# A helical minibinder against the AMT1 carrier domain

The starting design is a 75-residue minibinder that sets three helices against the carrier domain of AM-toxin synthetase AMT1 from Alternaria alternata.

Target sequence: PPVTDMEKHVQKLWARVLTLENAGEISLDDSFIRLGGDSIAAMKLVSLAAKAGLGLTVAQIFRHTKLEDQARHVTLLT

Starting design: SNLKFSEEFLKRKAKNLRKRLKDNEEFAEESSGRNRRIIKYLLKLRKKVIKAADEGDFDKADKVFREQIEYAIQQ

Binder helix 1 runs from target Ile33 and Gly36 across to Lys44 and Ser47. Helix 2 covers target Ile40 and Met43, and its Arg46 forms a salt bridge with target Asp38. Helix 3 meets target Ser39 and reaches Ala59 and Phe62.

All structures and outcomes are computed, so every statement about binding is a prediction rather than a measurement. Swaps are always in the binder, and each variant is built on and compared with the parent, the best design so far.

## Around target Ile40

Isoleucine in place of Leu43 scores level with the parent and is not kept. Either side chain rests on target Ile40 from helix 2, suggesting that this contact tolerates a change in branching. Elsewhere, binder Lys13 gains a hydrogen bond to the backbone of target Ile33, while binder Arg12 comes near the like charge of target Arg34.

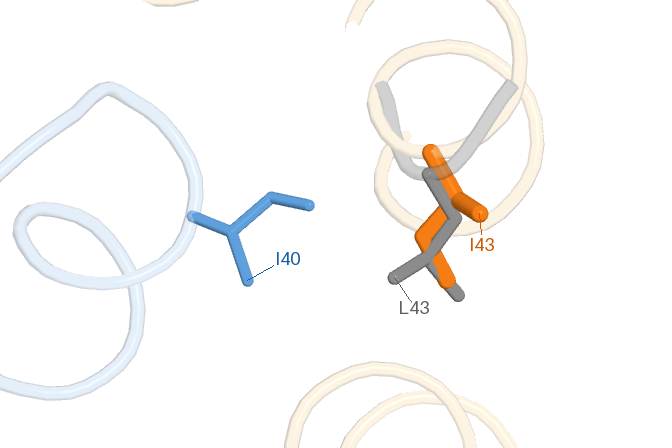
Isoleucine in place of Leu43 beside target Ile40, with the old side chain gray, the new one orange and the target blue. Only one of the repeated predictions is pictured each time, with dashes for its possible hydrogen bonds; a bond that most other predictions lack is treated as absent in the text.

Methionine in place of Leu42 brings a large predicted loss. The leucine, on helix 2, sits against target Ser39 and Ile40, whereas the methionine variant cannot be placed reliably. A compact, branched side chain may fit better than a flexible one, but there are no dependable new contacts to confirm that.

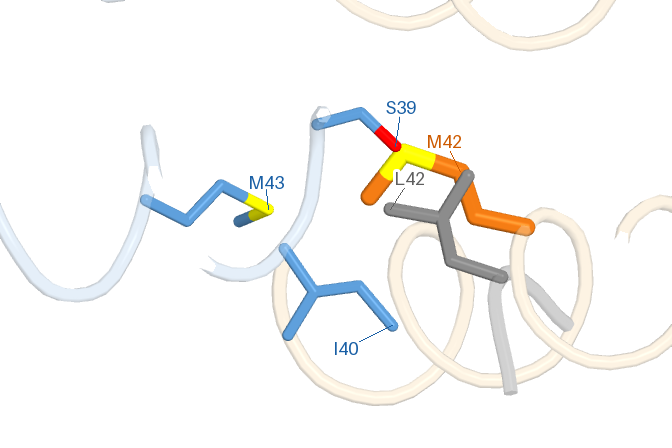
Methionine in place of Leu42, with target Ser39, Ile40 and Met43.

Aspartate in place of Asn24 is predicted to boost binding greatly. This helix 1 residue still touches target Ile40 and now forms a salt bridge with target Lys44. Adding a complementary charge with almost no change in size probably explains the gain, although contacts also shift along the helix, where binder Leu17 meets target Asp38. This variant becomes the parent.

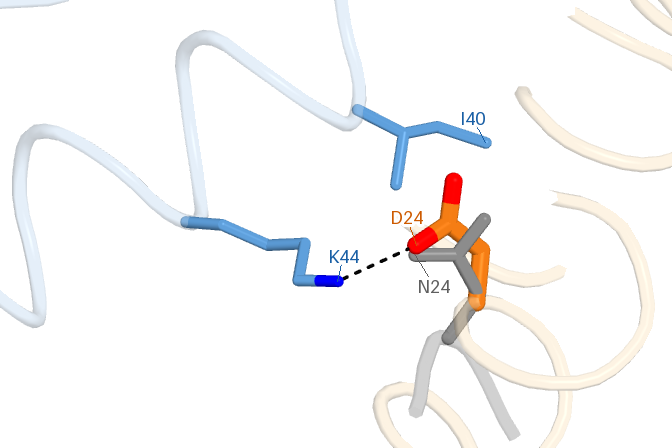
Aspartate in place of Asn24, with target Ile40 and Lys44.

## The flanks at target Ala59 and Gly36

Valine in place of Ile73 leaves predicted binding about the same. Near the end of helix 3, both residues lie against target Ala59 and Phe62, so the extra carbon of isoleucine seems to add little. The parent stays as it is.

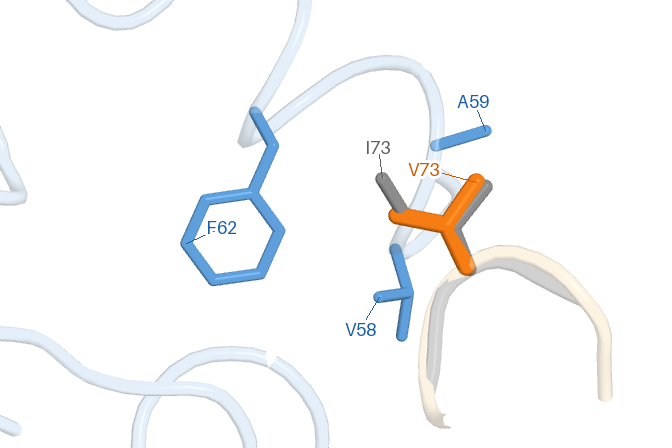
Valine in place of Ile73, near target Val58, Ala59 and Phe62.

Tyrosine in place of Asn16 scores on a par with the parent and is not carried forward. It preserves the helix 1 contact with target Gly36 and adds a hydrogen bond to the backbone of target Leu18. Meanwhile, binder Arg20 trades its bond to target Gly36 for one to Thr19 and approaches the positive target Lys44, which may offset any benefit.

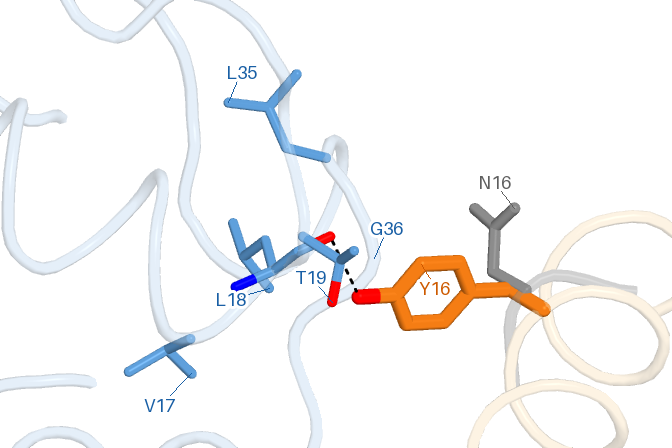
Tyrosine in place of Asn16, with target Leu18, Thr19 and Gly36 among the residues shown.

## The face from target Ile33 to Met43

With tyrosine in place of Leu42, the variant scores below the parent. The ring retains the contacts with target Ser39 and Ile40 and extends to Met43, so the loss is not obvious from its contacts. Together with the methionine result, it suggests that this central site favors leucine's shape over longer reach.

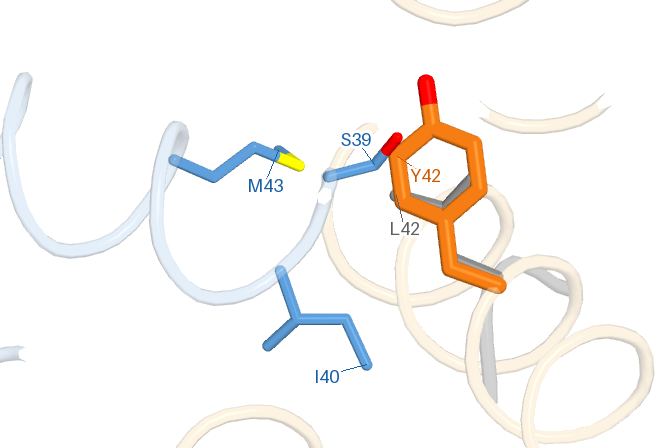
Tyrosine in place of Leu42, beside target Ser39, Ile40 and Met43.

Histidine in place of Ile69 is predicted to diminish binding sharply. On helix 3, the isoleucine leans on target Phe62, and histidine touches both Phe62 and target Ile33. A polar ring between these hydrophobic groups may give up water without adequate compensation. Binder Phe27 also loses contact with target Ile40.

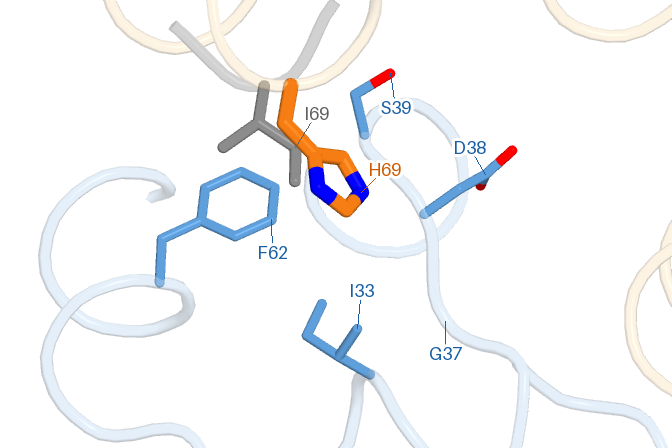
Histidine in place of Ile69, with target Ile33, Asp38, Ser39 and Phe62.

Tyrosine in place of Phe9, together with serine in place of Phe65, gives a predicted loss. On helix 1, the tyrosine stays on target Ile33 and hydrogen bonds to its backbone, but gives up target Arg34. On helix 3, the small serine makes no lasting contact where phenylalanine covered target Asp38. Lost aromatic packing is a plausible cause, though the swaps cannot be judged separately.

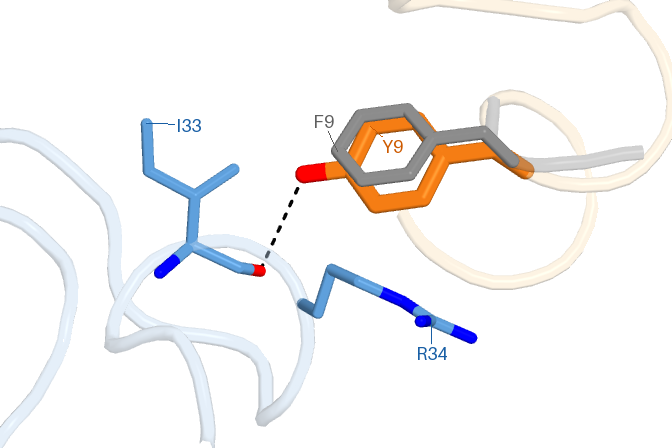
Tyrosine in place of Phe9, with target Ile33 and Arg34.

Leucine in place of Ile39 and isoleucine in place of Leu43 together yield a predicted gain, and both pass into the new parent. Binder position 39 previously touched only target Met43 and now spans Met43 and Ile40, while binder position 43 remains on Ile40. Helix 2 may therefore fit this hydrophobic patch more closely. The swap at 43 was neutral in an earlier parent, which points toward Leu39 or the combination, but Leu39 is not tested alone.

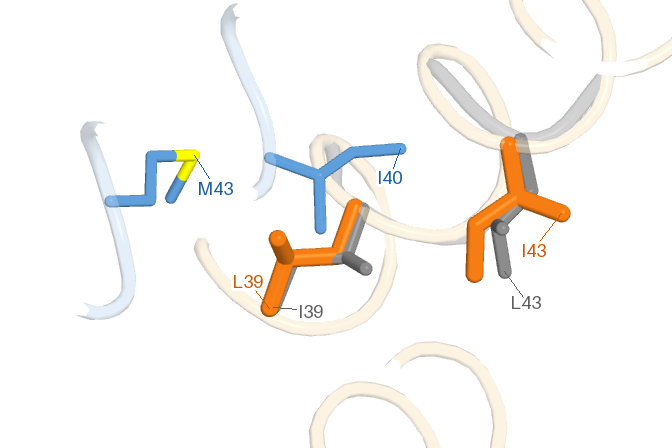
Leucine in place of Ile39 and isoleucine in place of Leu43, with target Ile40 and Met43.

## The edge at target Phe62 and the loop at Gly36

Valine in place of Ile73, now in the updated parent, makes no appreciable difference to predicted binding. The contacts with target Ala59 and Phe62 again survive the shorter side chain, and isoleucine is retained.

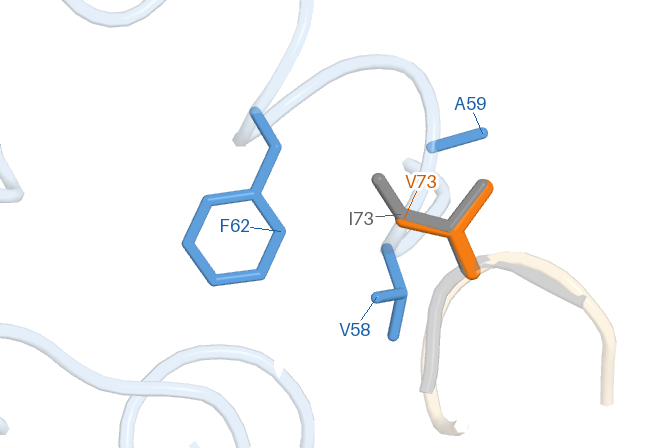
Valine in place of Ile73, alongside target Val58, Ala59 and Phe62.

A variant with glutamate in place of Arg20 and alanine in place of Leu42 scores below the parent. Arginine on helix 1 lay against target Leu18 and hydrogen bonded to the Gly36 backbone; glutamate bonds to target Thr19 instead. Alanine keeps target Ile40 but no longer reaches Ser39. Either the lost backbone bond or the thinner packing could be responsible.

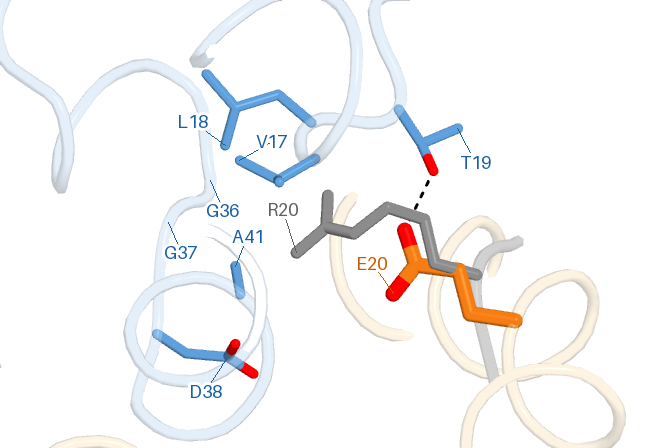
Glutamate in place of Arg20, with target Leu18, Thr19, Gly36 and Asp38.

Leucine in place of Lys13 is predicted to boost binding and is carried forward. From helix 1, lysine touched target Gly36 and hydrogen bonded to the backbones of target Ile33 and Gly37. Leucine keeps only the Gly36 contact. Glycine leaves the backbone exposed for close packing, and a nonpolar side chain may cover it more cheaply than a charged one that must shed water. Leucine's strong preference for helices could also help.

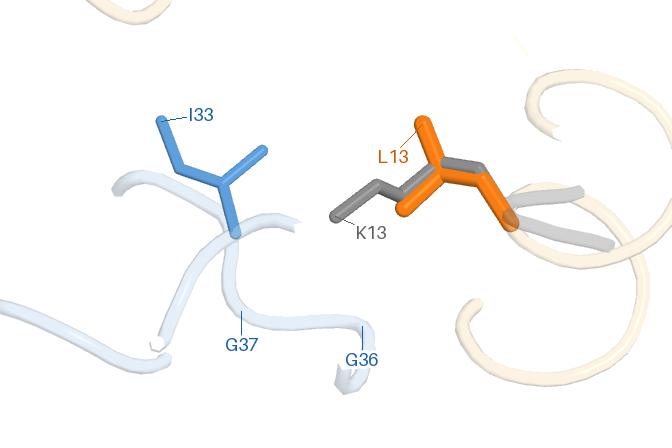
Leucine in place of Lys13, beside target Ile33, Gly36 and Gly37.

## Target Asp38, Ile40 and their surroundings

Arginine in place of Ile43 produces neither a predicted gain nor a loss, so the parent stands. Arginine still contacts target Ile40, presumably through the hydrocarbon part of its side chain, as leucine and isoleucine can. A new salt bridge between binder Arg20 and target Asp38 brings no evident net benefit.

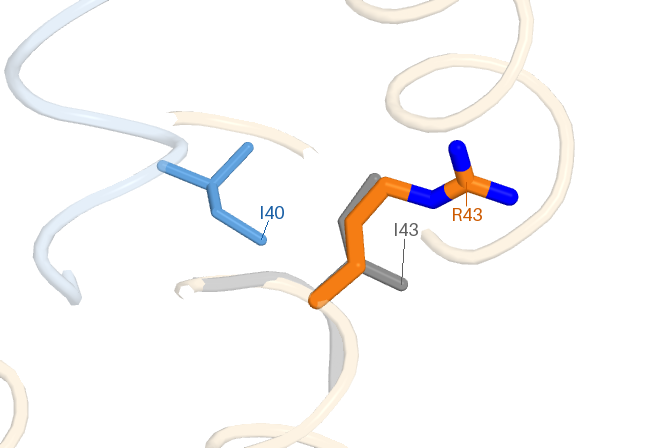
Arginine in place of Ile43, next to target Ile40.

Histidine in place of Leu17, paired with threonine in place of Arg20, scores far below the parent. Histidine fails to hold leucine's contact with target Asp38. Threonine only grazes target Thr19, where arginine reached Leu18 and Gly36. Binder Leu13 also leaves target Gly36, and binder Gln68 loses hydrogen bonds to target Ser39. The pair seems to loosen the interface beyond helix 1, though each swap's share is unknown.

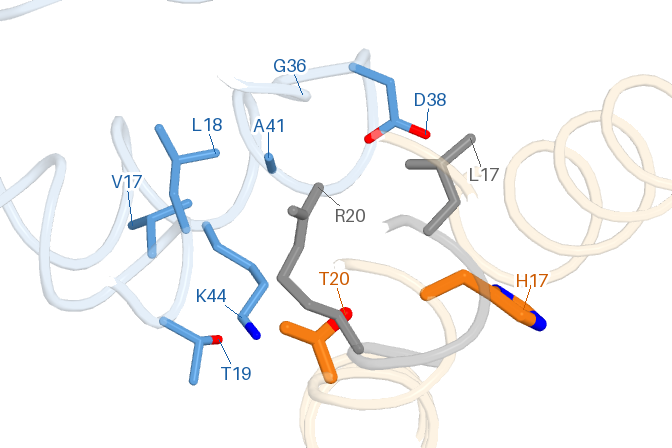
Histidine in place of Leu17 and threonine in place of Arg20, with target Leu18, Thr19, Gly36 and Asp38.

Arginine in place of Asn16 plus leucine in place of Ile69 scores about even with the parent, and neither is kept. Asparagine only brushed target Leu35 and Gly36, whereas arginine rests on Leu35 and bonds to the backbones of target Arg34 and Leu35. Leucine keeps target Phe62 and adds Asp38, but position 69 loses its backbone hydrogen bond to target Ser39. The effects may cancel, or both may be small.

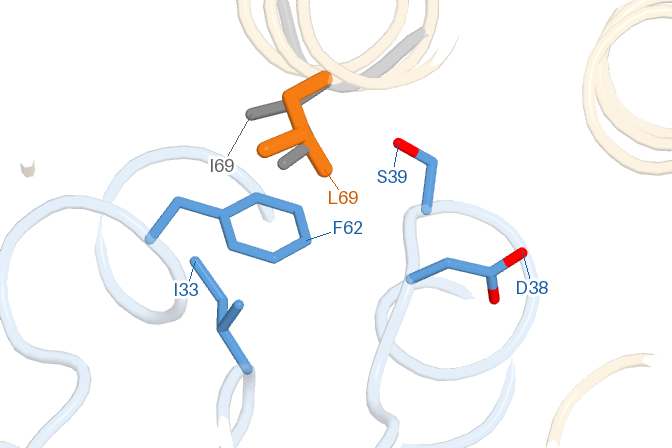
Leucine in place of Ile69, with target Ile33, Asp38, Ser39 and Phe62.

Tyrosine in place of Arg46 causes a large predicted loss. Both residues touch target Ile40 from helix 2, but neutral tyrosine cannot maintain the salt bridge to target Asp38. Binder Gln68 also loses its packing against Asp38 and its bond to the target Ser39 backbone. The likely lesson is that this aspartate, surrounded by binder side chains, needs a positive partner.

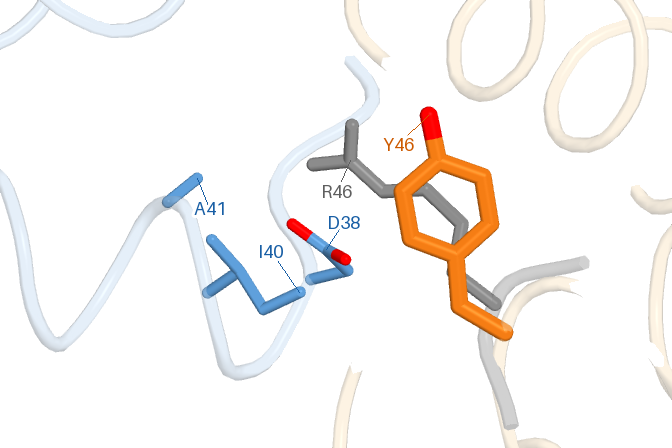
Tyrosine in place of Arg46, with target Asp38, Ile40 and Ala41.

Tyrosine in place of both Leu39 and Ile69 is predicted to diminish binding. Binder Tyr39 retains target Ile40 and Met43. Binder Tyr69 spreads beyond target Phe62 to Ile33, Asp38, Ser39, Ala42 and Val58, and bonds to the backbones of target Gly37 and Asp38. However, binder Asp24 loses target Ile40, and binder Phe27 loses target Met43 and Ser47. The bulky rings may win local contacts at the cost of seating that end of helix 1.

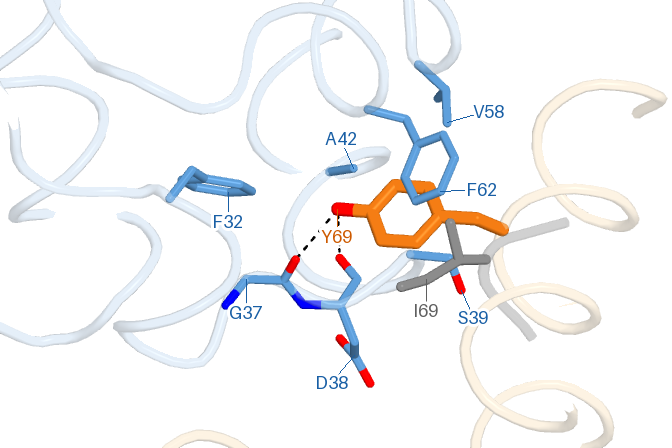
Tyrosine in place of Ile69, with target Gly37, Asp38, Ser39, Ala42, Val58 and Phe62.

## The whole interface

The best design carries leucine in place of Lys13, aspartate in place of Asn24, leucine in place of Ile39 and isoleucine in place of Leu43. It scores far above the starting design, and its interface is modeled with confidence.

Final design: SNLKFSEEFLKRLAKNLRKRLKDDEEFAEESSGRNRRILKYLIKLRKKVIKAADEGDFDKADKVFREQIEYAIQQ

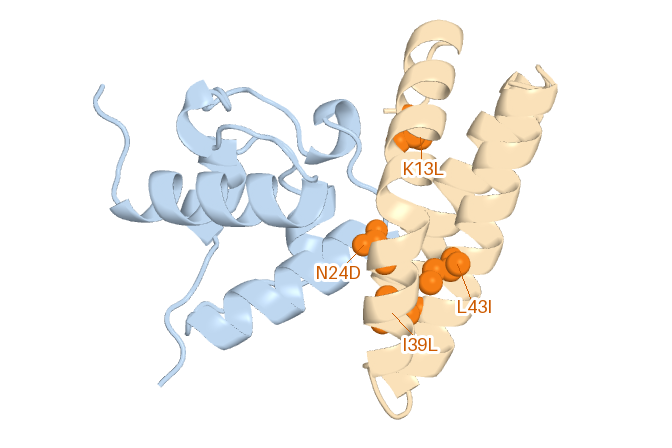
The final complex, with the target pale blue, the binder pale orange and the side chains that differ from the start as orange spheres.

The predictions favor a binder that pairs with two target charges, using aspartate at position 24 for target Lys44 and arginine at 46 for target Asp38. Around these, they favor medium-sized aliphatic residues: leucine at 42 on target Ser39 and Ile40, leucine at 13 over target Gly36, and isoleucine, or possibly leucine, at 69 against target Phe62. Paired swaps give less direct support for binder Leu39 across target Ile40 and Met43, and for keeping binder Phe9, Leu17, Arg20 and Phe65.

Binder positions 16, 43 and 73 appear tolerant of the swaps tried. The predictions argue against methionine or tyrosine at 42, histidine at 69, tyrosines at both 39 and 69, and giving up the salt bridge at 46. On this surface they favor matched charge and close fit, and extra hydrogen bonds or contacts alone are a poor guide.